# Tuning a Minibinder Against Archaeal Ribosomal Protein uL13

The target is the archaeal large ribosomal subunit protein uL13: MMIVDAEDAIVGRLATDVAKLLLNGETVNVVNAEKGVLSGEPSKTIEKYKNRRNQKDKANPTHSPYLSRRPDLLVKRIIRGMLPFKSPRGMIAFKKLKVYMGVPPTLSLTKKEKLGFKKKDALHSRYITVADLCSRLGYDG

The starting design is a 69-residue minibinder: SLYERFLRLLERYLSSTDPDERLDYAAVGFWTAEDVLDEADESSPVYPYRDQIEDEADELLEELAKADQ

The two are predicted to dock like this:
């Protein structure tokens, strides 16, 4: 079992690393999901996710049309997108994933791994935190 | 509701006689069940049923794994 701290991590790169761990048979718990960051221009990122929440078509029926406003579930969905979504292998890997806002009490004293992209890339690009994105999507709670 | 969608997918899975259609319902059903389980907190009306939903999702996954063999 591995505990990954998402604070200040670039979520897309974190998700790639976590997906590789899950596919190799690791159980992964991601904490501080709301404190992760999404690289790119914040206004474009907000618009992208607002558009995804408003889609009700069947153009890509291989995924659920559902997109949660909760920061932890948004990050979990991003990781899910890195897994082979119609394969039993990807489904088994997904069941080994837990994602949390903050740090649950049962994990407060555990050693936490830092995965995701290095500081230099974060300095080079604009970003929005998962918390701020979800707030802009309507999450207040 | 998301739970009602899961129940309809499960019903279609159980009643389907076409093998390809049946596997499609199993896959969509699995991911819908996972969404239901993720959204359910202690205040949710579906919270008492989470063990049953988990068992049903696991059965769908087992069927998909058999077909993949």
């Amino acid at each position: 079992m591995m505990i990954v701290d998402a604070e200040d991590a670039i979520v897309g790169r974190l998700a790639t690393d976590v997906a590789k761990l899950l596919l190799n048979g690791e159980t992964v718990n991601v904490v501080n999901a709301e404190k992760g960051v999404l690289s790119g221009e914040p206004s474009k990122t907000i618009e992208k996710y607002k558009n995804r929440r408003n889609q009700k078509d069947k153009a890509n029926p291989t995924h659920s049309p559902y997109l949660s406003r909760r920061p932890d579930l948004l990050v979990k969905r991003i990781i899910r997108g890195m897994l082979p979504f119609k394969s039993p292998r990807g489904m088994i890997a997904f069941k080994k994933l837990k994602v949390y806002m903050g740090v649950p009490p049962t994990l407060s004293l555990t050693k936490k791994e830092k995965l995701g992209f290095k500081k230099k890339d974060a300095l080079h690009s604009r970003y929005i935190t998962v918390a701020d994105l979800c707030s802009r999507l309507g999450y207040d709670g | 509701s998301l739970y009602e969608r899961f129940l309809r997918l499960l019903e279609r899975y159980l009643s389907s006689t076409d093998p390809d259609e049946r596997l499609d319902y199993a896959a969509v059903g699995f991911w819908t069940a996972e969404d239901v389980l993720d959204e359910a907190d202690e205040s949710s009306p579906v919270y008492p049923y989470r063990d049953q939903i988990e068992d049903e999702a696991d059965e769908l996954l087992e069927e998909l794994a058999k077909a993949d063999q």

The site combines helices and loops. One part of the target offers the positively charged Arg70, Lys76, Arg77 and Arg80, alongside Tyr66 and Leu73. Another offers the hydrophobic Phe85, Pro88, Met91 and Phe94, bordered by Lys86 and Lys95. The binder initially meets this surface with its second and third helices.

All structures and binding outcomes here come from computation, not experiment. Each round mutates the current lead, meaning the best design so far, and is judged against it. Mutations always refer to the binder.

## Round 1: E34M and E39Q

The calculation is indifferent to E34M with E39Q, and the starting design remains the current lead.

Both positions lie in binder helix 2. Met34 keeps the packing of Glu34 against target Phe94 but cannot form its salt bridge to Lys95. Gln39 loses the hydrogen bonds of Glu39 to target Tyr66 and Ser68, and only grazes Tyr66 and Leu73. Either these polar contacts contribute little, or one mutation offsets the other.

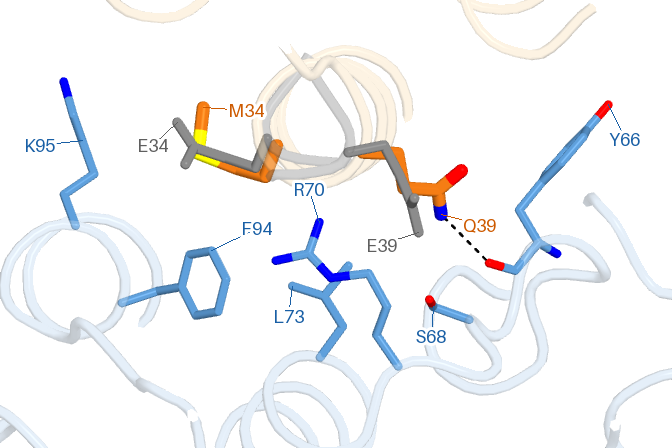
E39Q and E34M near target Tyr66, Ser68, Leu73, Phe94 and Lys95, with old side chains in gray, new ones in orange and target residues in blue. Dashes in these pictures mark polar contacts in a single prediction; the discussion ignores those that don't recur across predictions.

## Round 2: F30D, D35R and L61Y

Together, F30D, D35R and L61Y are predicted to be severely damaging, and the variant is dropped.

No reliable complex emerges, so only the old contacts offer guidance. In helix 2, Phe30 rests on target Met91 and Lys95, while Asp35 pairs with Arg77 and Arg80. Leu61, in helix 3, lies against target Pro88, Met91 and Ile92. A charge on a hydrophobic surface, an arginine facing arginines and a bulkier ring could each be responsible.

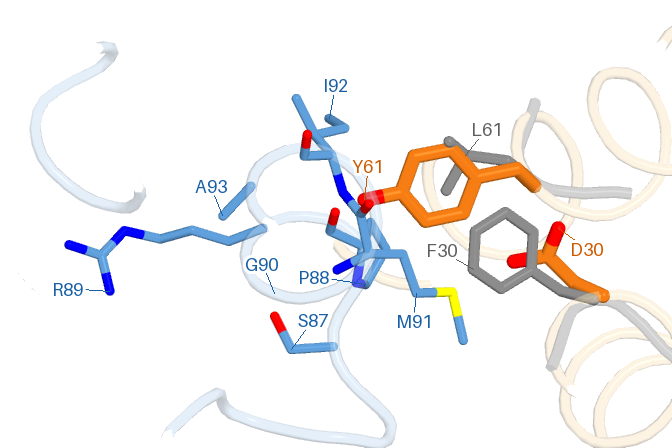
L61Y and F30D laid onto the earlier design's pose, near target Pro88, Met91 and Ile92.

## Round 3: Y13F, A65I and D68E

The combination of Y13F, A65I and D68E is favored by the calculation and becomes the current lead.

Position 13, in helix 1, makes no lasting target contact with either side chain. Positions 65 and 68, in helix 3, touch target Pro88 before and after. Binder Arg5 also gains a hydrogen bond to the backbone of target Thr62. The larger Ile65 and Glu68 may cover the proline ring more fully, but no single mutation can be credited.

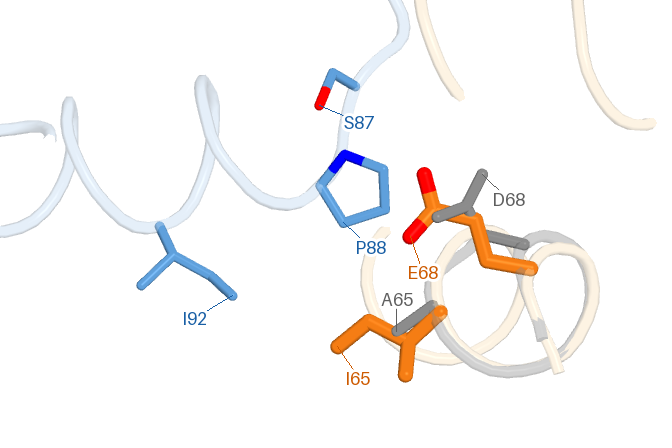
D68E and A65I beside target Ser87, Pro88 and Ile92.

## Round 4: F30W

F30W is predicted to be advantageous and is carried forward.

Trp30 retains the contacts of Phe30 with target Met91 and Lys95 and also reaches Phe94. Binder Glu34 now packs against Lys95, and Leu64 against Pro88. The hydrogen bond from binder Arg5 and the salt bridge from Asp58 to target Lys95 disappear. The broader indole ring probably covers enough additional hydrophobic surface to outweigh those losses.

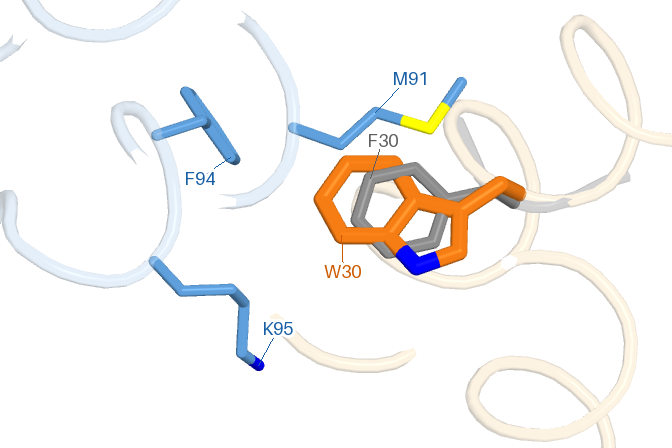
F30W against target Met91, Phe94 and Lys95.

## Round 5: D35W

The calculation strongly disfavors D35W, so Asp35 stays.

Trp35 finds a contact with target Leu67 but gives up the salt bridges to Arg77 and Arg80. Binder Glu39 also loses its hydrogen bond to target Tyr66, and Glu34 its packing on Lys95. The same side chain that suits position 30 does poorly here, probably because the neighboring arginines need a compact, negatively charged partner.

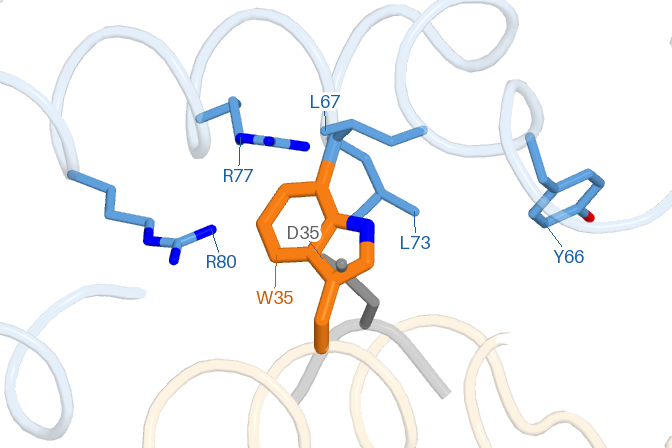
D35W among target Tyr66, Leu67, Leu73, Arg77 and Arg80.

## Round 6: E68K

E68K is disfavored by the calculation and is not kept.

Lys68 touches target Pro88 just as Glu68 does, and binder Arg5 gains a hydrogen bond to the backbone of target Ser64. These contacts do not explain the decline. One possibility is that a positive charge is unwelcome near a target surface already rich in lysine and arginine.

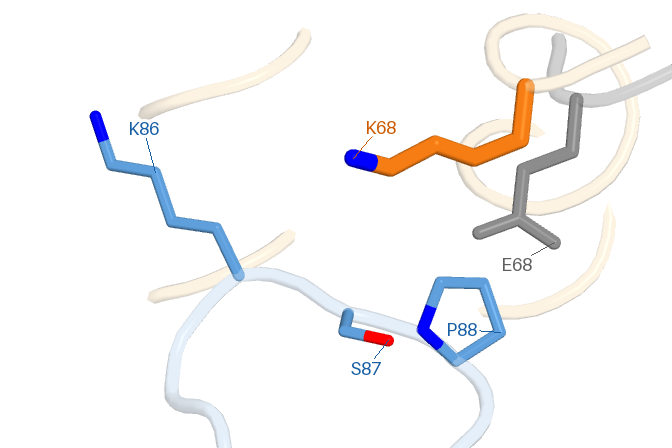
E68K near target Lys86, Ser87 and Pro88.

## Round 7: L2A, W31E and L64M

Predicted binding falls sharply with L2A, W31E and L64M, and the current lead stands.

The variant cannot be placed with confidence. In the current lead, Leu2 of helix 1 touches target Tyr66, and Leu64 of helix 3 touches Pro88 and Met91. Trp31, in helix 2, nestles among target Arg80, Phe85, Gly90, Met91 and Phe94 and hydrogen-bonds to the Phe85 backbone. Replacing this large ring with a carboxylate is the likeliest cause, although it is not tested alone.

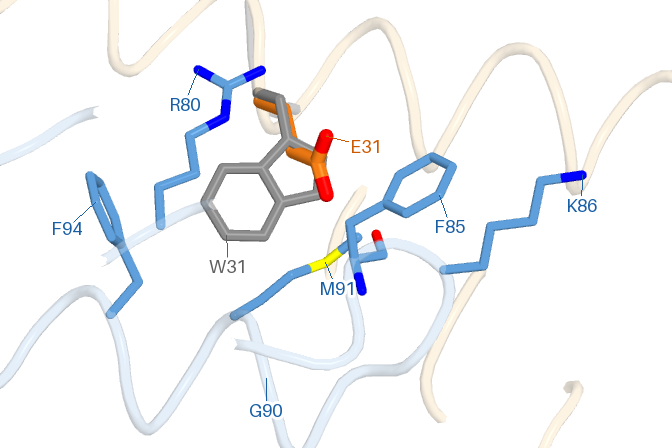
W31E laid onto the earlier design's pose, among target Arg80, Phe85, Met91 and Phe94.

## Round 8: K66E

K66E is predicted to be tolerated but brings no clear gain, so the current lead is unchanged.

Neither lysine nor glutamate at this helix 3 position makes persistent contact with the target. Charge reversal matters little here, which suggests that simply making the binder more negative is not enough.

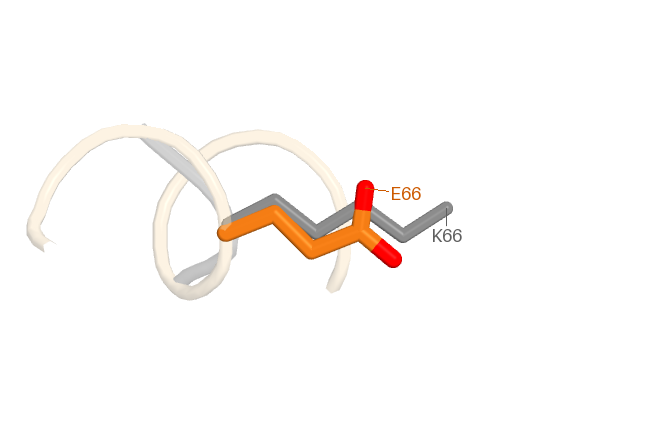
K66E, with no target residue close enough to be drawn.

## Round 9: R12L and L61E

R12L with L61E is heavily disfavored by the calculation, and both are discarded.

Leu12, in helix 1, preserves the contact of Arg12 with target Pro61. Glu61 still touches target Met91 but leaves Pro88 and forms a salt bridge with Lys95, while binder Glu34 and Glu54 lose theirs to that lysine. New hydrogen bonds from binder Arg5 and Trp31 do not rescue the variant. Glu61 may be displacing existing partners of Lys95 at the cost of hydrophobic packing, though R12L could contribute too.

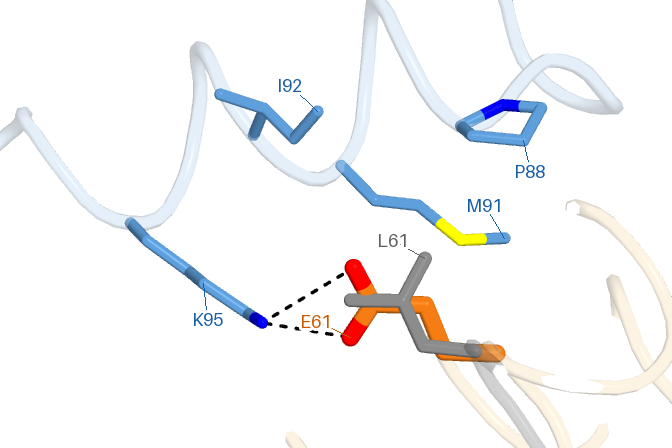
L61E near target Pro88, Met91, Ile92 and Lys95.

## Round 10: R5T, W30K and E68M

The set R5T, W30K and E68M is predicted to be highly damaging and is rejected.

The model gives no trustworthy arrangement of the two proteins. In the current lead, Arg5 hydrogen-bonds to the backbone of target Pro61, Glu68 touches Pro88, and Trp30 covers Met91, Phe94 and Lys95. Lys30 would remove that aromatic cover and bring a like charge toward Lys95, a plausible but unisolated cause.

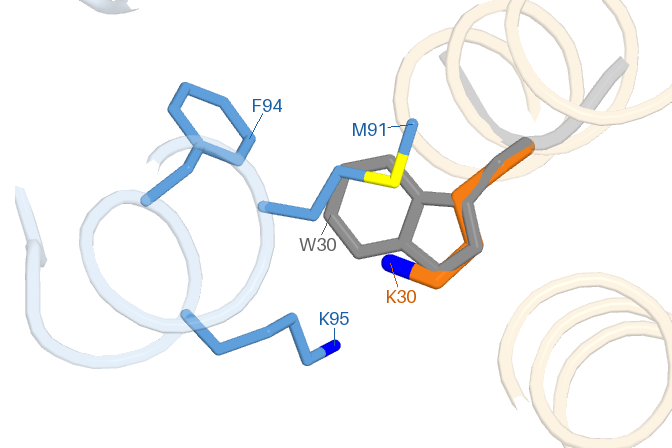
W30K laid onto the earlier design's pose, beside target Met91, Phe94 and Lys95.

## Round 11: L9M, W30F and D38Q

The calculation disfavors L9M, W30F and D38Q by a wide margin, and none is retained.

Met9, in helix 1, only brushes target Pro61, where Leu9 packs. Phe30 gives up the Phe94 contact, reversing round 4. Gln38, in helix 2, stays against target Leu73 and Lys76 but loses the Lys76 salt bridge and the hydrogen bond from its backbone to Arg70. Target Lys95 also exchanges binder Glu34 for Asp58 as a partner. Several losses probably add up.

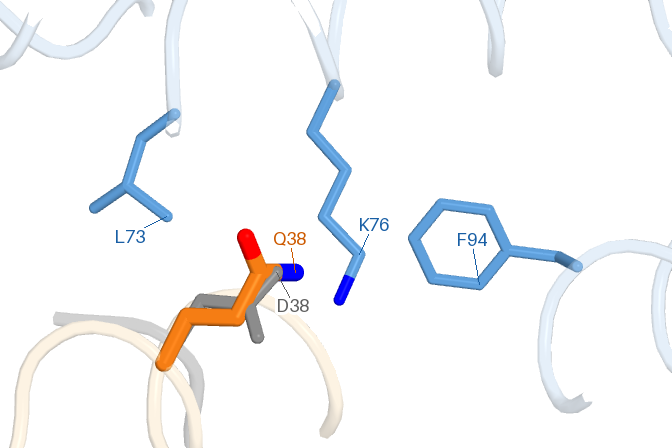
D38Q near target Leu73, Lys76 and Phe94.

## Round 12: W31Y and D35V

A large predicted penalty follows W31Y with D35V, leaving the current lead in place.

The binding mode becomes uncertain. Tyrosine is aromatic but smaller than Trp31, and may fit less well between target Arg80, Phe85, Met91 and Phe94. Valine cannot form salt bridges with Arg77 and Arg80. Since position 35 is already known to be sensitive, this round cannot show whether Tyr31 alone would be tolerated.

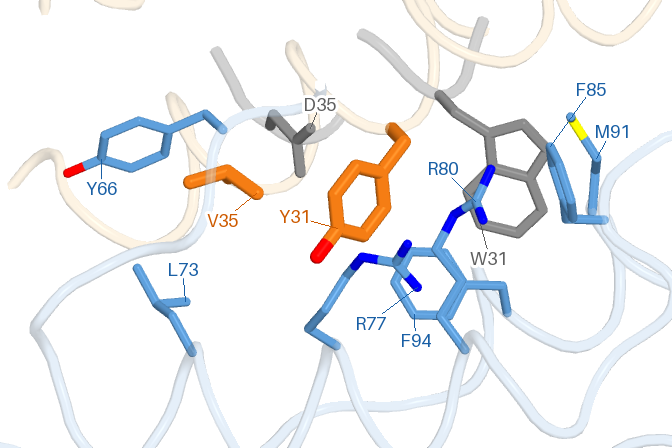
W31Y and D35V among target Arg77, Arg80, Phe85, Met91 and Phe94.

## Round 13: Y25T, D35W and E54Y

Y25T, D35W and E54Y together are strongly disfavored by the calculation and are set aside.

No dependable complex is obtained. The mutations remove the helix 2 tyrosine that touches target Thr62, the aspartate that pairs with Arg77 and Arg80, and the helix 3 glutamate that pairs with Lys95. D35W is damaging by itself in round 5, so little can be concluded about its companions.

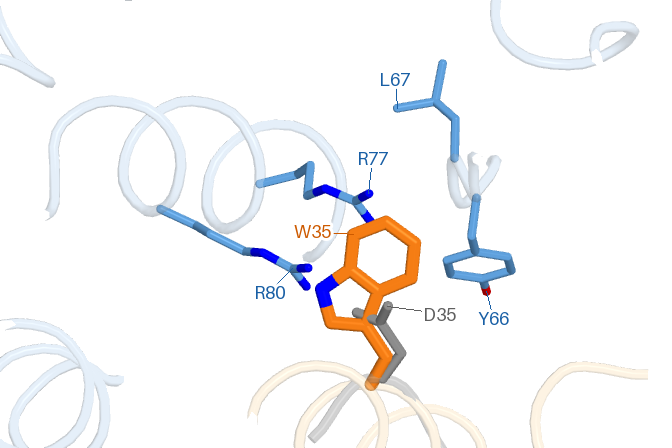
D35W laid onto the earlier design's pose, near target Tyr66, Leu67, Arg77 and Arg80.

## Round 14: R12E and D35W

Pairing R12E with D35W is also predicted to be very damaging, and the current lead holds.

The binder again lacks a convincing placement. Glu12 reverses the charge of a residue that touches target Pro61, while Trp35 removes the partner of Arg77 and Arg80. Whatever R12E does alone, it does not compensate for the loss of Asp35.

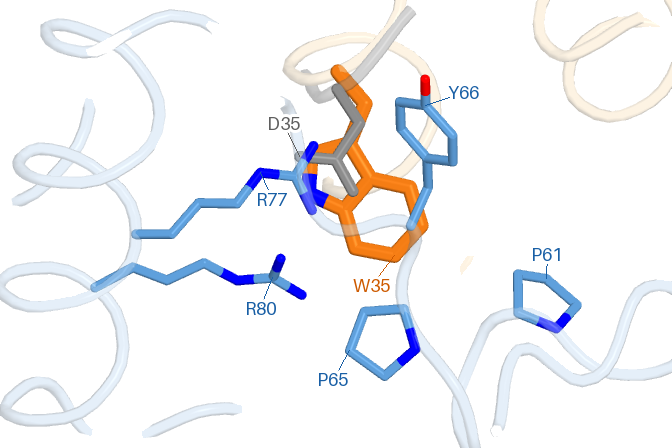
D35W near target Tyr66, Arg77 and Arg80.

## Round 15: D24R and E68Q

With D24R and E68Q, the computed interface deteriorates greatly, so neither is adopted.

Asp24, in helix 2, forms a salt bridge with target Lys86, whereas Arg24 makes no stable target contact. Gln68 remains against target Pro88, but binder Leu64 loses its contact there. Exchanging attraction to Lys86 for likely repulsion is a reasonable explanation. Neutralizing Glu68 may add to it, consistent with round 6.

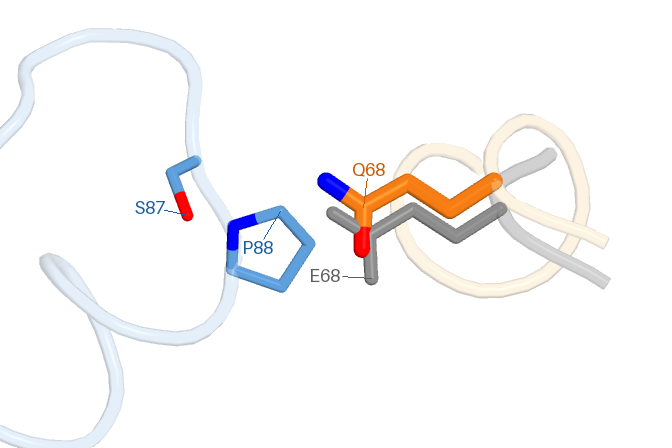
E68Q beside target Ser87 and Pro88.

## Round 16: A27T and E34M

A27T with E34M is predicted to be advantageous, and this variant becomes the current lead.

Ala27, in helix 2, touches only target Lys86, while Thr27 also reaches Phe85 and Met91. Met34 keeps target Phe94 but loses the packing and salt bridge with Lys95, and binder Leu64 slips off Pro88. The slightly larger threonine may fill space beside the hydrophobic patch. However, E34M also appears in the neutral pair of round 1 and is never tested alone, so the credit cannot be divided.

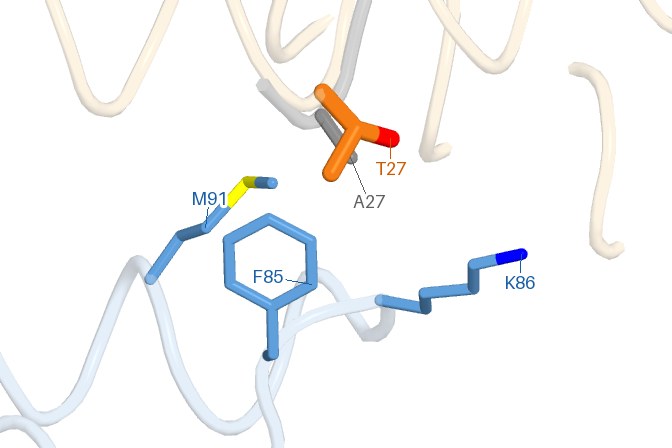
A27T against target Phe85, Lys86 and Met91.

## Round 17: D38L

D38L is sharply disfavored by the calculation, and Asp38 is retained.

Leu38 still packs against target Leu73 and Lys76, but the Lys76 salt bridge and the hydrogen bond from its backbone to Arg70 vanish. Binder Leu2 and Asp35 lose their packing on target Tyr66, and Thr27 loses Lys86, while Asp58 regains a salt bridge to Lys95. Gln38 forfeits the same polar contacts in round 11, suggesting that this position needs the carboxylate as well as the packing.

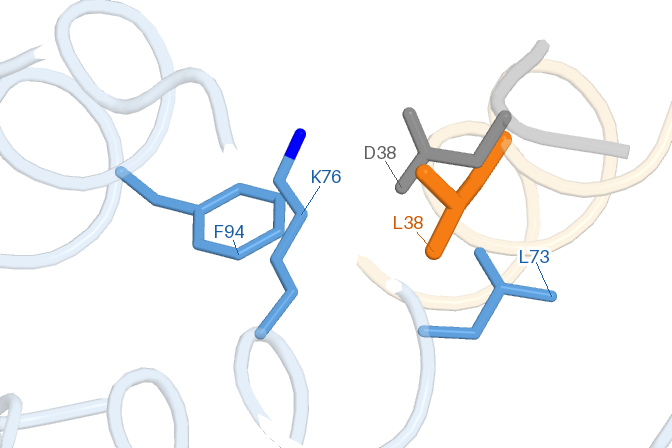
D38L near target Leu73, Lys76 and Phe94.

## The resulting design

The best design overall is the lead from round 16: SLYERFLRLLERFLSSTDPDERLDYATVGWWTAMDVLDEADESSPVYPYRDQIEDEADELLEELIKAEQ

It carries Y13F, A27T, F30W, E34M, A65I and D68E. Its interface is modelled with confidence, and it is predicted to bind far better than the starting design.

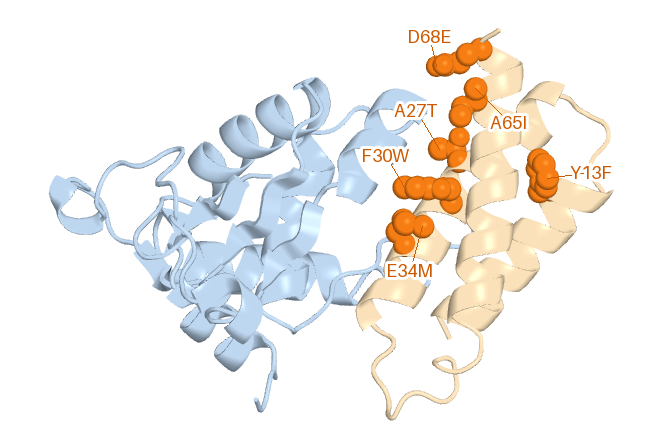
The final complex, with the target in pale blue, the binder in pale orange and side chains that differ from the start as orange spheres.

## What this target wants from a binder

The predictions favor a helix 2 that presents acids to the target's basic residues and large rings to its hydrophobic patch. The clearest evidence, from single mutations, supports Asp35 opposite target Arg77 and Arg80, Asp38 opposite Lys76, and Trp30 across Met91, Phe94 and Lys95. Binder Trp31 near target Phe85 and Asp24 near Lys86 also appear important, although they are changed only in combinations.

Around this core, the favored design places Thr27 against target Phe85 and Met91, and Met34 against Phe94. Helix 3 covers target Pro88 and Met91 with the aliphatic Leu61, Leu64 and Ile65, with glutamate preferred to lysine at position 68. Binder Glu39 and Glu54 add polar contacts whose individual value is unresolved.

The calculations argue against replacing the acids at 35 and 38 with hydrophobic side chains, even ones that pack against the target. More tentatively, they discourage charges at the hydrophobic positions 30, 31 and 61, and positive residues facing the target's lysines and arginines.